Swaps on a minibinder for a ParB/Sulfiredoxin domain-containing protein

The target is a ParB/Sulfiredoxin domain-containing protein from Mycoplasmatota, possibly one domain of it.

Target sequence: MKYKRYQININNIIPQQHYLSRDKYKSVEKSKLDLSDYGDIFVIEYKDKVFSVDGHHRLFYLYKNGVTQVNVVCELSDNEHKLYQILADESLELGLKSISDLENKFIDDYEEYKRLWIDKCQKILKEECN

Starting binder, the first template: MLKKRIKKLLNIVKKNGGEYYDKVLEAYKEVKDSDVDDDDVDNPVYFEFRRLLRILKYLVPDDPAIQSI

Nothing here was measured in a lab; the structures are computed, and each effect is called from the interface score of a structure prediction model.

Round 1 makes two swaps in the binder's third helix, Y46→I + L59→I. Y46 has no steady contact with the target. L59 lies against target L125, and its backbone hydrogen-bonds to target Q122. Does isoleucine serve at both places?

Prediction: the pair is far inferior by the score, and the template stays. The model no longer settles on a placement for the binder. Isoleucine is as nonpolar as leucine but branched differently, so a poorer fit at 59 is one possible reason; the two swaps are not separated.

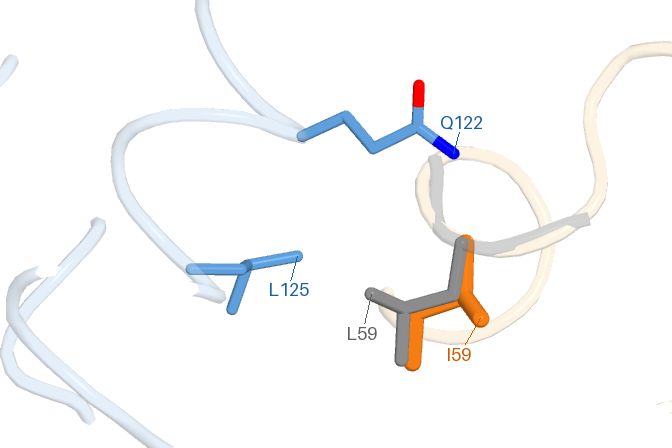
Close-up of binder swap L59→I with target Q122 and L125; the old side chain is gray, the new one orange and the target's residues blue. These views use one predicted model apiece and draw its polar contacts as dashes; the text goes by what most predictions agree on, which may be fewer bonds.

Round 2 tries R50→M + R54→G + Q67→F. In helix 3, R50 lies on target F42 and forms a salt bridge with target D54, though target R58 is a like charge nearby. R54 pairs with target D54 and E75, hydrogen-bonds to target Y84 and touches V53. Q67, in the last helix, only grazes target K24 and Y110. What follows when both arginines go?

Prediction: the trio is computed to be strongly unfavorable, with no reliable placement, and is dropped. The likely reason is charge: two positive side chains facing target acids are replaced by neutral ones.

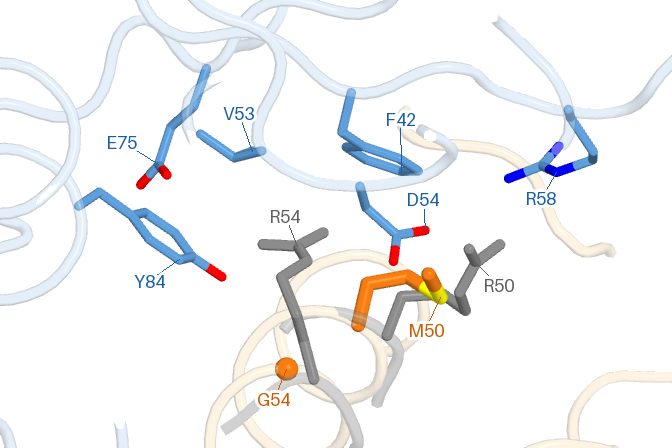
Close-up of binder swaps R54→G and R50→M with target F42, V53, D54, R58, E75 and Y84.

Round 3 tests I55→V + P61→E. I55, in helix 3, rests against target Y84 and L125. P61, in the loop after that helix, sits on target K114 and I118. Can the binder take a smaller side chain at one place and a charged one at the other?

Prediction: by the score it is far inferior, the binder's position becomes uncertain, and the template is kept. Valine offers less surface, but glutamate's charge should suit target K114, so the contacts don't fully explain so large a drop.

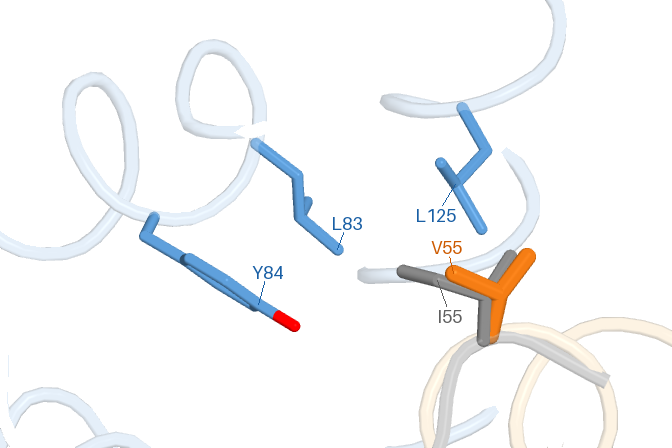
Close-up of binder swap I55→V with target L83, Y84 and L125.

Round 4 combines E30→A + F47→L + I55→L. E30, in helix 2, has no steady target contact. F47, in helix 3, touches target K2, Y3, F42 and E75, while I55 still meets Y84 and L125. Does this mostly nonpolar set hold?

Prediction: the set is computed to be highly unfavorable, the model finds no dependable pose, and none of it is carried forward. The contacts don't say why, since both interface positions stay nonpolar.

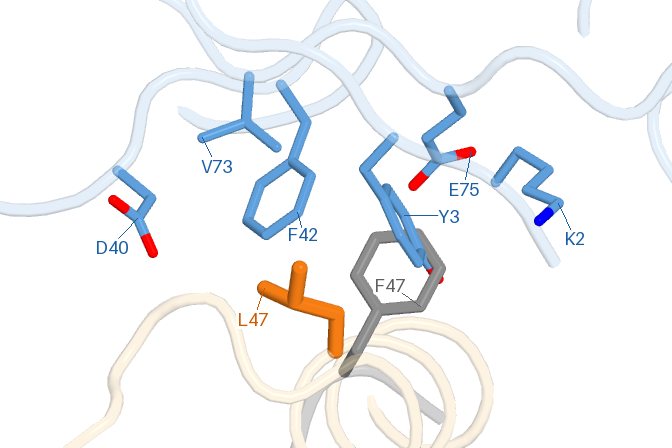
Close-up of binder swap F47→L with target K2, Y3, D40, F42, V73 and E75.

Round 5 pairs E19→L + I55→L. E19 is in a loop with no steady target contact; I55 has the neighbors already described. How does leucine do at 55 in this company?

Prediction: the pair is superior by the score, and both swaps enter the template. L55 now meets target E80 and L125 instead of Y84. Y46 gains a hydrogen bond to target D40, and the backbone of F47 gains one to target Y3. In exchange, V41 leaves target Y3 and F42, and D42 gives up its hydrogen bond to Y3. Leucine's different branching may let the helix settle differently, but E19→L could also contribute.

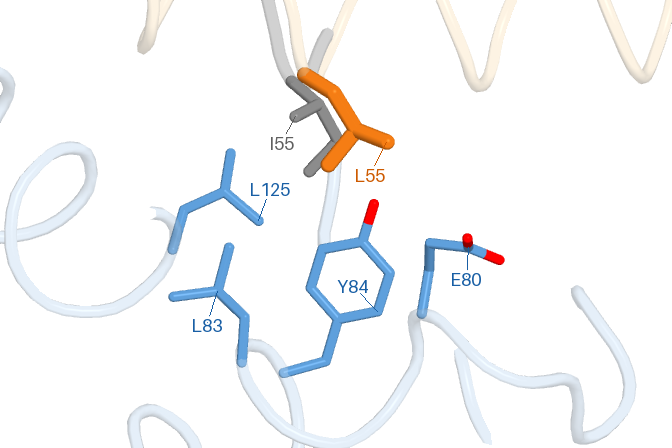
Close-up of binder swap I55→L with target E80, L83, Y84 and L125.

Round 6 makes F47→L + L52→Y. In the new template F47 touches target Y3, F42 and V73, besides its backbone bond to Y3. L52, also in helix 3, has no steady target contact. Is a smaller side chain at 47 offset by a larger one at 52?

Prediction: the double swap is inferior by the score, though the pose survives; the template is unchanged. L47 keeps Y3 and F42 but not V73 or the backbone bond. Y52 makes only slight contact with target E80 and H81. R51 reaches target M1, while Y46 loses D40 and Y58 loses a backbone hydrogen bond to Q122. More seems to be given up than gained, and the cause can't be pinned on either swap.

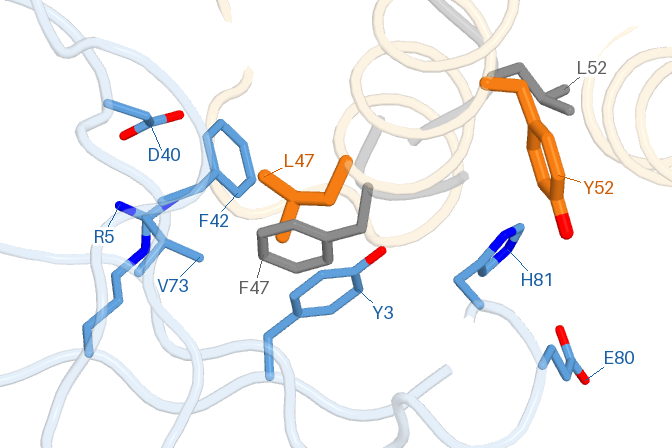
Close-up of binder swaps F47→L and L52→Y with target Y3, R5, D40, F42, V73, E80 and H81.

Round 7 changes Y20→F + R51→E + D62→T. Y20, in a loop, makes slight contact with target C129. R51 forms a salt bridge with target E80, and D62, in the loop after helix 3, forms one with target K114. What if both charged partners are altered?

Prediction: this is computed to be very unfavorable, no trustworthy pose remains, and the template stands. A glutamate at 51 would probably repel target E80, and threonine cannot pair with K114 by charge.

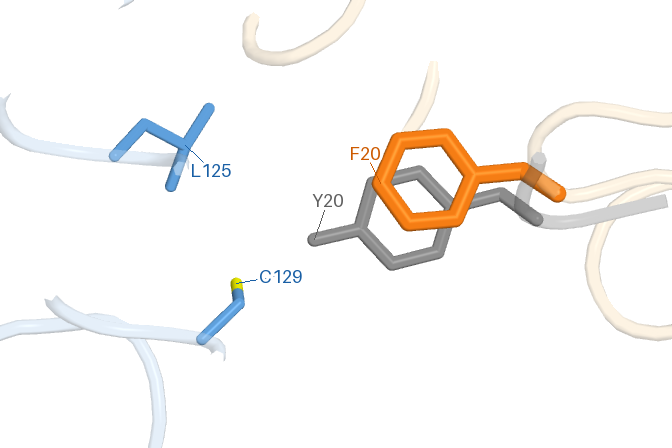
Close-up of binder swap Y20→F, laid onto the earlier design's pose, with target L125 and C129.

Round 8 tries D42→W + R54→Q. D42, in the loop before helix 3, forms a salt bridge with target R5. R54 holds target D54 and E75 by charge and Y84 by a hydrogen bond. Can neutral side chains take over?

Prediction: far inferior by the score, with the placement lost and neither swap kept. Both replacements lack the charge that was paired with the target, which probably matters, though the shares of the two are unknown.

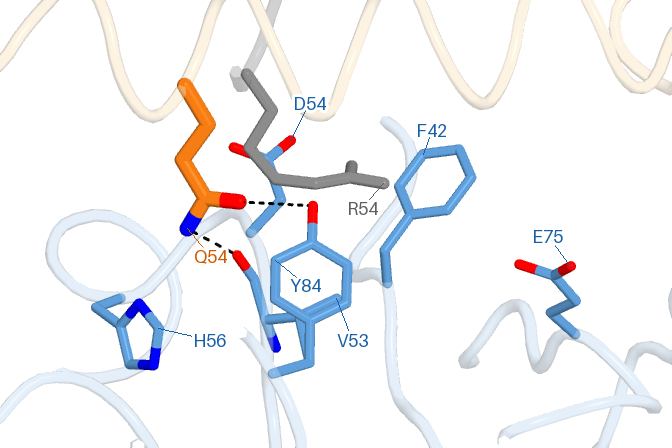
Close-up of binder swap R54→Q with target F42, V53, D54, H56, E75 and Y84.

Round 9 sets Y46→E + F47→Y + L59→E, all in helix 3. Y46 hydrogen-bonds to target D40, F47 lies on Y3, F42 and V73, and L59 rests on target L125 and K126. Does added polarity help along this helix?

Prediction: it is computed to be strongly unfavorable; the model cannot place the binder with confidence, and the template carries on. One plausible reason is that glutamate at 46 brings a negative charge close to target D40.

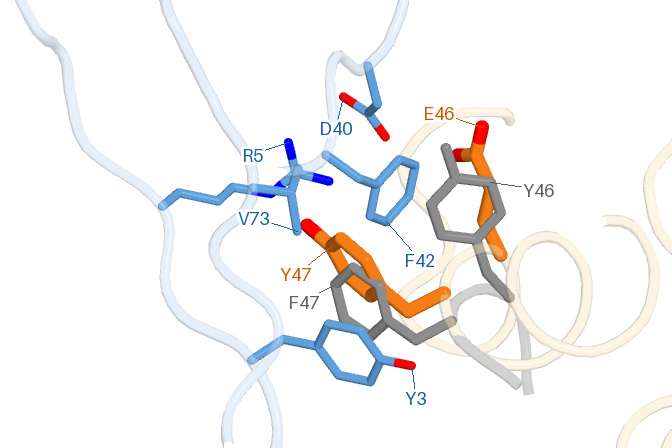
Close-up of binder swaps F47→Y and Y46→E, laid onto the earlier design's pose, with target Y3, R5, D40, F42 and V73.

Round 10 brings in Y20→W + R51→H + L59→R. Their old contacts are slight touch on target C129, a salt bridge with target E80, and the L125 and K126 surface. Would a positive charge work at 59?

Prediction: the trio is far inferior by the score, without a credible pose, and is set aside. Arginine at 59 would put a charge beside nonpolar L125 and like-charged K126, a likely but unproven cause.

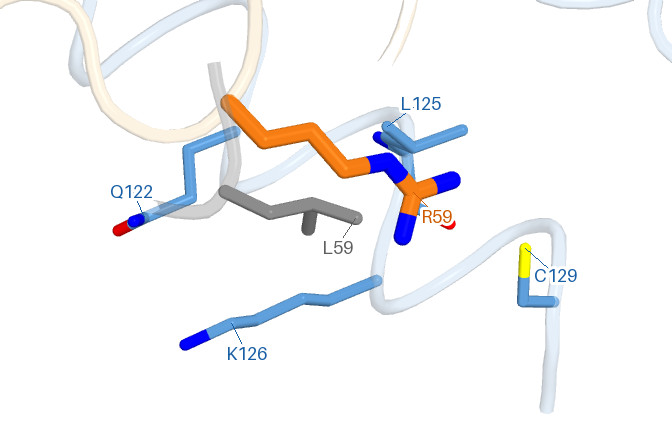
Close-up of binder swap L59→R, laid onto the earlier design's pose, with target Q122, L125, K126 and C129.

Round 11 tests Y20→F + R50→W + P61→N. Y20 has its slight touch on target C129, R50 its place on F42 and its salt bridge with D54, and P61 its contact with K114 and I118. Might an aromatic ring against target F42 make up for a lost charge?

Prediction: the combination is computed to be deeply unfavorable, the pose dissolves, and the template remains. Tryptophan could suit F42 but cannot form a salt bridge with D54, which may be part of the reason.

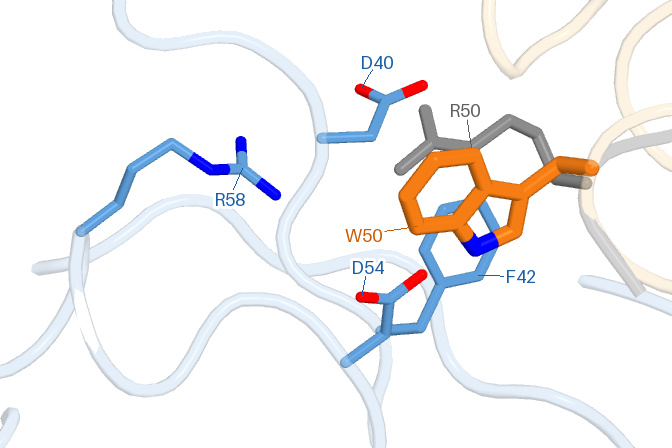
Close-up of binder swap R50→W, laid onto the earlier design's pose, with target D40, F42, D54 and R58.

Round 12 is F47→M + R54→K. F47 has its nonpolar neighbors Y3, F42 and V73; R54 has its two acids and Y84. Is a positive charge at 54 enough, whichever residue carries it?

Prediction: by the score the pair is far inferior, with no firm placement, and it is not adopted. Lysine keeps the charge but can form fewer hydrogen bonds than arginine, which may matter where several partners cluster. F47→M may share the blame.

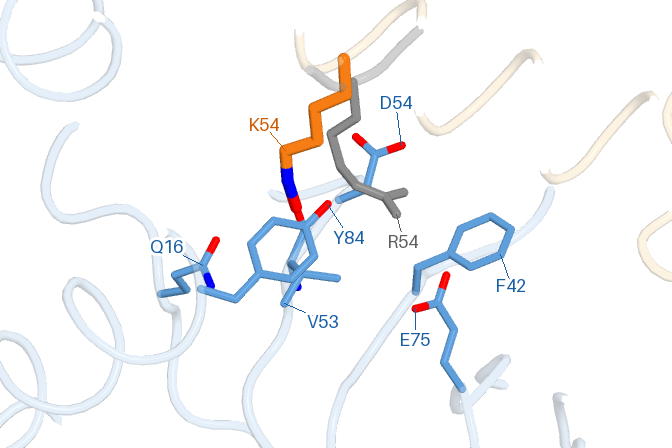
Close-up of binder swap R54→K with target Q16, F42, V53, D54, E75 and Y84.

Round 13 applies R54→A + K57→D. R54 keeps the role just described, and K57, nearby in the same helix, only brushes target I118. What is left when the arginine is cut back to a methyl group?

Prediction: the result is computed to be markedly unfavorable, the model gives no secure pose, and the template holds. Alanine has neither charge nor reach for target D54 and E75, the likeliest reason, although K57→D also reverses a charge.

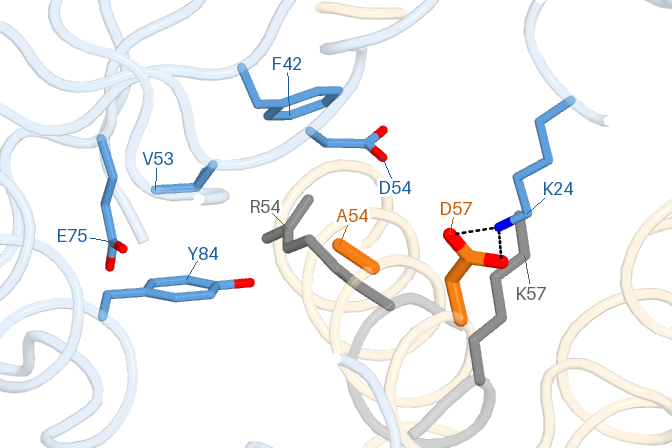
Close-up of binder swaps R54→A and K57→D with target K24, F42, V53, D54, E75 and Y84.

Round 14 joins V41→L + Y46→W + R50→L. V41, in the loop before helix 3, touches target R5 and hydrogen-bonds to it through its backbone. Y46 bonds to target D40, and R50 bridges to D54. Do larger or greasier side chains suit this edge?

Prediction: far inferior by the score; the binding position is no longer resolved, and nothing is carried forward. Leucine at 50 cannot pair with target D54, a probable contributor among three changes.

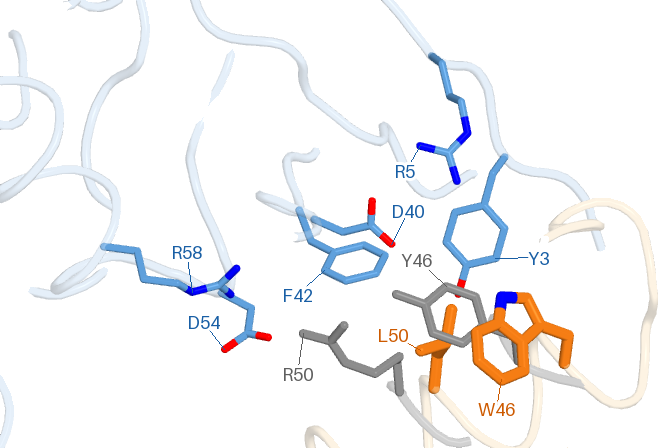
Close-up of binder swaps R50→L and Y46→W with target Y3, R5, D40, F42, D54 and R58.

Round 15 makes R54→Y + L55→V, neighbors in helix 3. R54 serves target D54, E75 and Y84; L55 lies on E80 and L125. Can tyrosine, which still hydrogen-bonds, stand in for arginine?

Prediction: the pair is computed to be severely unfavorable, the pose is not recovered, and the template is untouched. Tyrosine carries no positive charge for the two acids, the likely weakness here, with valine's smaller size a second candidate.

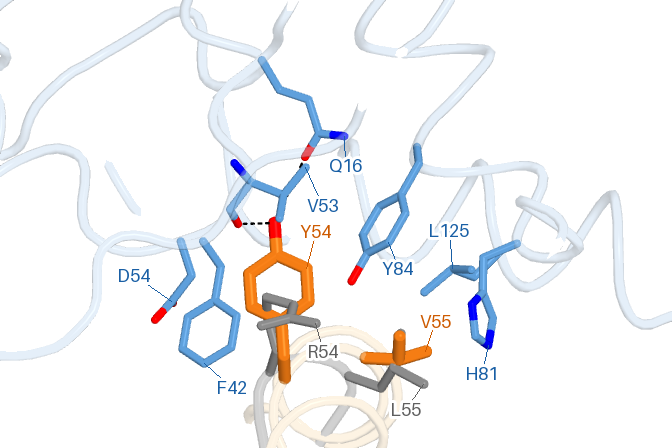
Close-up of binder swaps R54→Y and L55→V with target Q16, F42, V53, D54, H81, Y84 and L125.

Round 16 repeats L55→V beside a different partner, R50→S. R50 lies on target F42 and pairs with D54; L55 meets E80 and L125. How does the interface look with both side chains shortened?

Prediction: it is inferior by the score, but the binder keeps its place; the template stays. S50 still touches F42 without the salt bridge, and V55 keeps only L125. Y46 gains F42, while R54 loses its own salt bridge with D54. Weaker charge pairing around D54 is a reasonable explanation, with the smaller valine possibly adding to it.

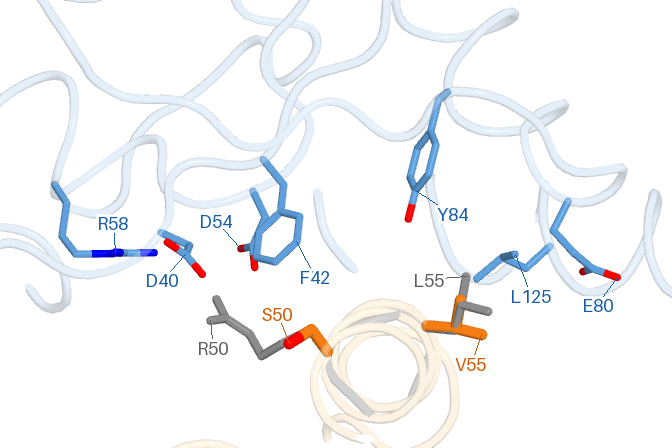
Close-up of binder swaps R50→S and L55→V with target D40, F42, D54, R58, E80, Y84 and L125.

Round 17 swaps F47→L + L55→M + L56→V. F47 covers target Y3, F42 and V73, L55 meets E80 and L125, and L56, in the same helix, has no steady target contact. Does this nonpolar reshuffle change the fit?

Prediction: the trio is superior by the score, and all three swaps join the template. L47 touches target M1, Y3 and F42, while M55 reaches H81, L83, Y84 and L125. V41 now meets Y3 and V73, and D42 hydrogen-bonds to Y3; the F47 backbone bond and Y46's contact with D40 are gone. Methionine's long, flexible side chain may explain the wider contact at 55, but no single swap can be credited.

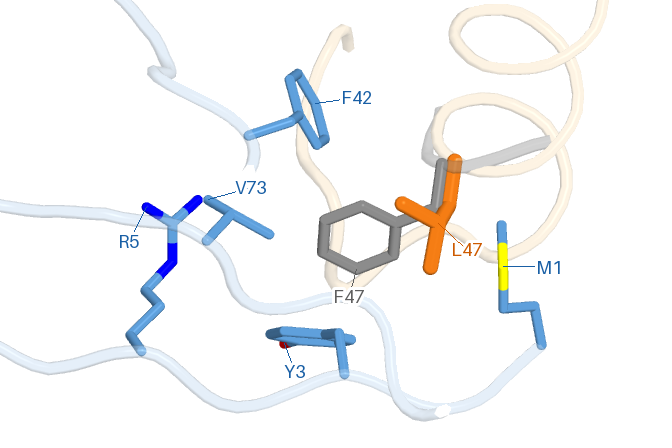
Close-up of binder swap F47→L with target M1, Y3, R5, F42 and V73.

The last template is the best design overall, computed to be far superior to the start. It carries E19→L + F47→L + I55→M + L56→V.

Final binder: MLKKRIKKLLNIVKKNGGLYYDKVLEAYKEVKDSDVDDDDVDNPVYLEFRRLLRMVKYLVPDDPAIQSI

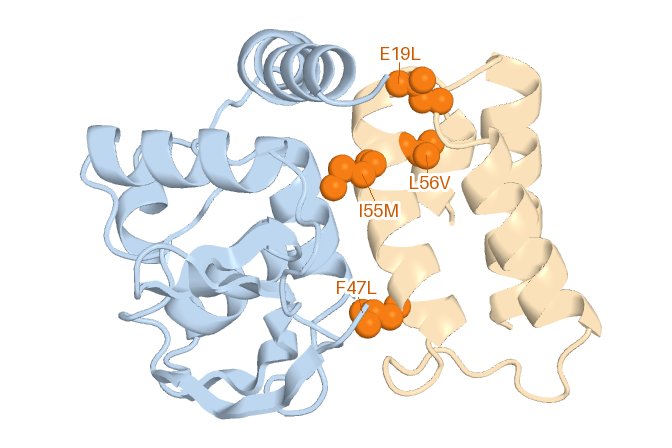
The whole final complex, with the target pale blue, the binder pale orange and the side chains that differ from the start as orange spheres.

What does this target want from a binder? The predictions favor a third helix with arginine at 50 and 54, facing target D54 and E75. Every set that replaces either one scores lower, including the one with lysine at 54, though other swaps always come along. Position 55 favors a nonpolar side chain with reach: leucine and then methionine arrive in improved sets, while valine appears only in inferior ones. Position 47 also favors a nonpolar residue against target Y3 and F42; leucine there appears in both failed and improved sets, so its company matters. L59 is best left as leucine beside target L125, since isoleucine, glutamate and arginine all occur in failed sets. Keeping P61 near K114 and I118, and D62 paired with K114, is the cautious choice. What to avoid is a lost positive charge near D54 and E75, or a new negative one near D40 or E80. The swaps at 19 and 56 touch nothing steadily, so their part in the gains remains open, as does whether any of these designs really binds.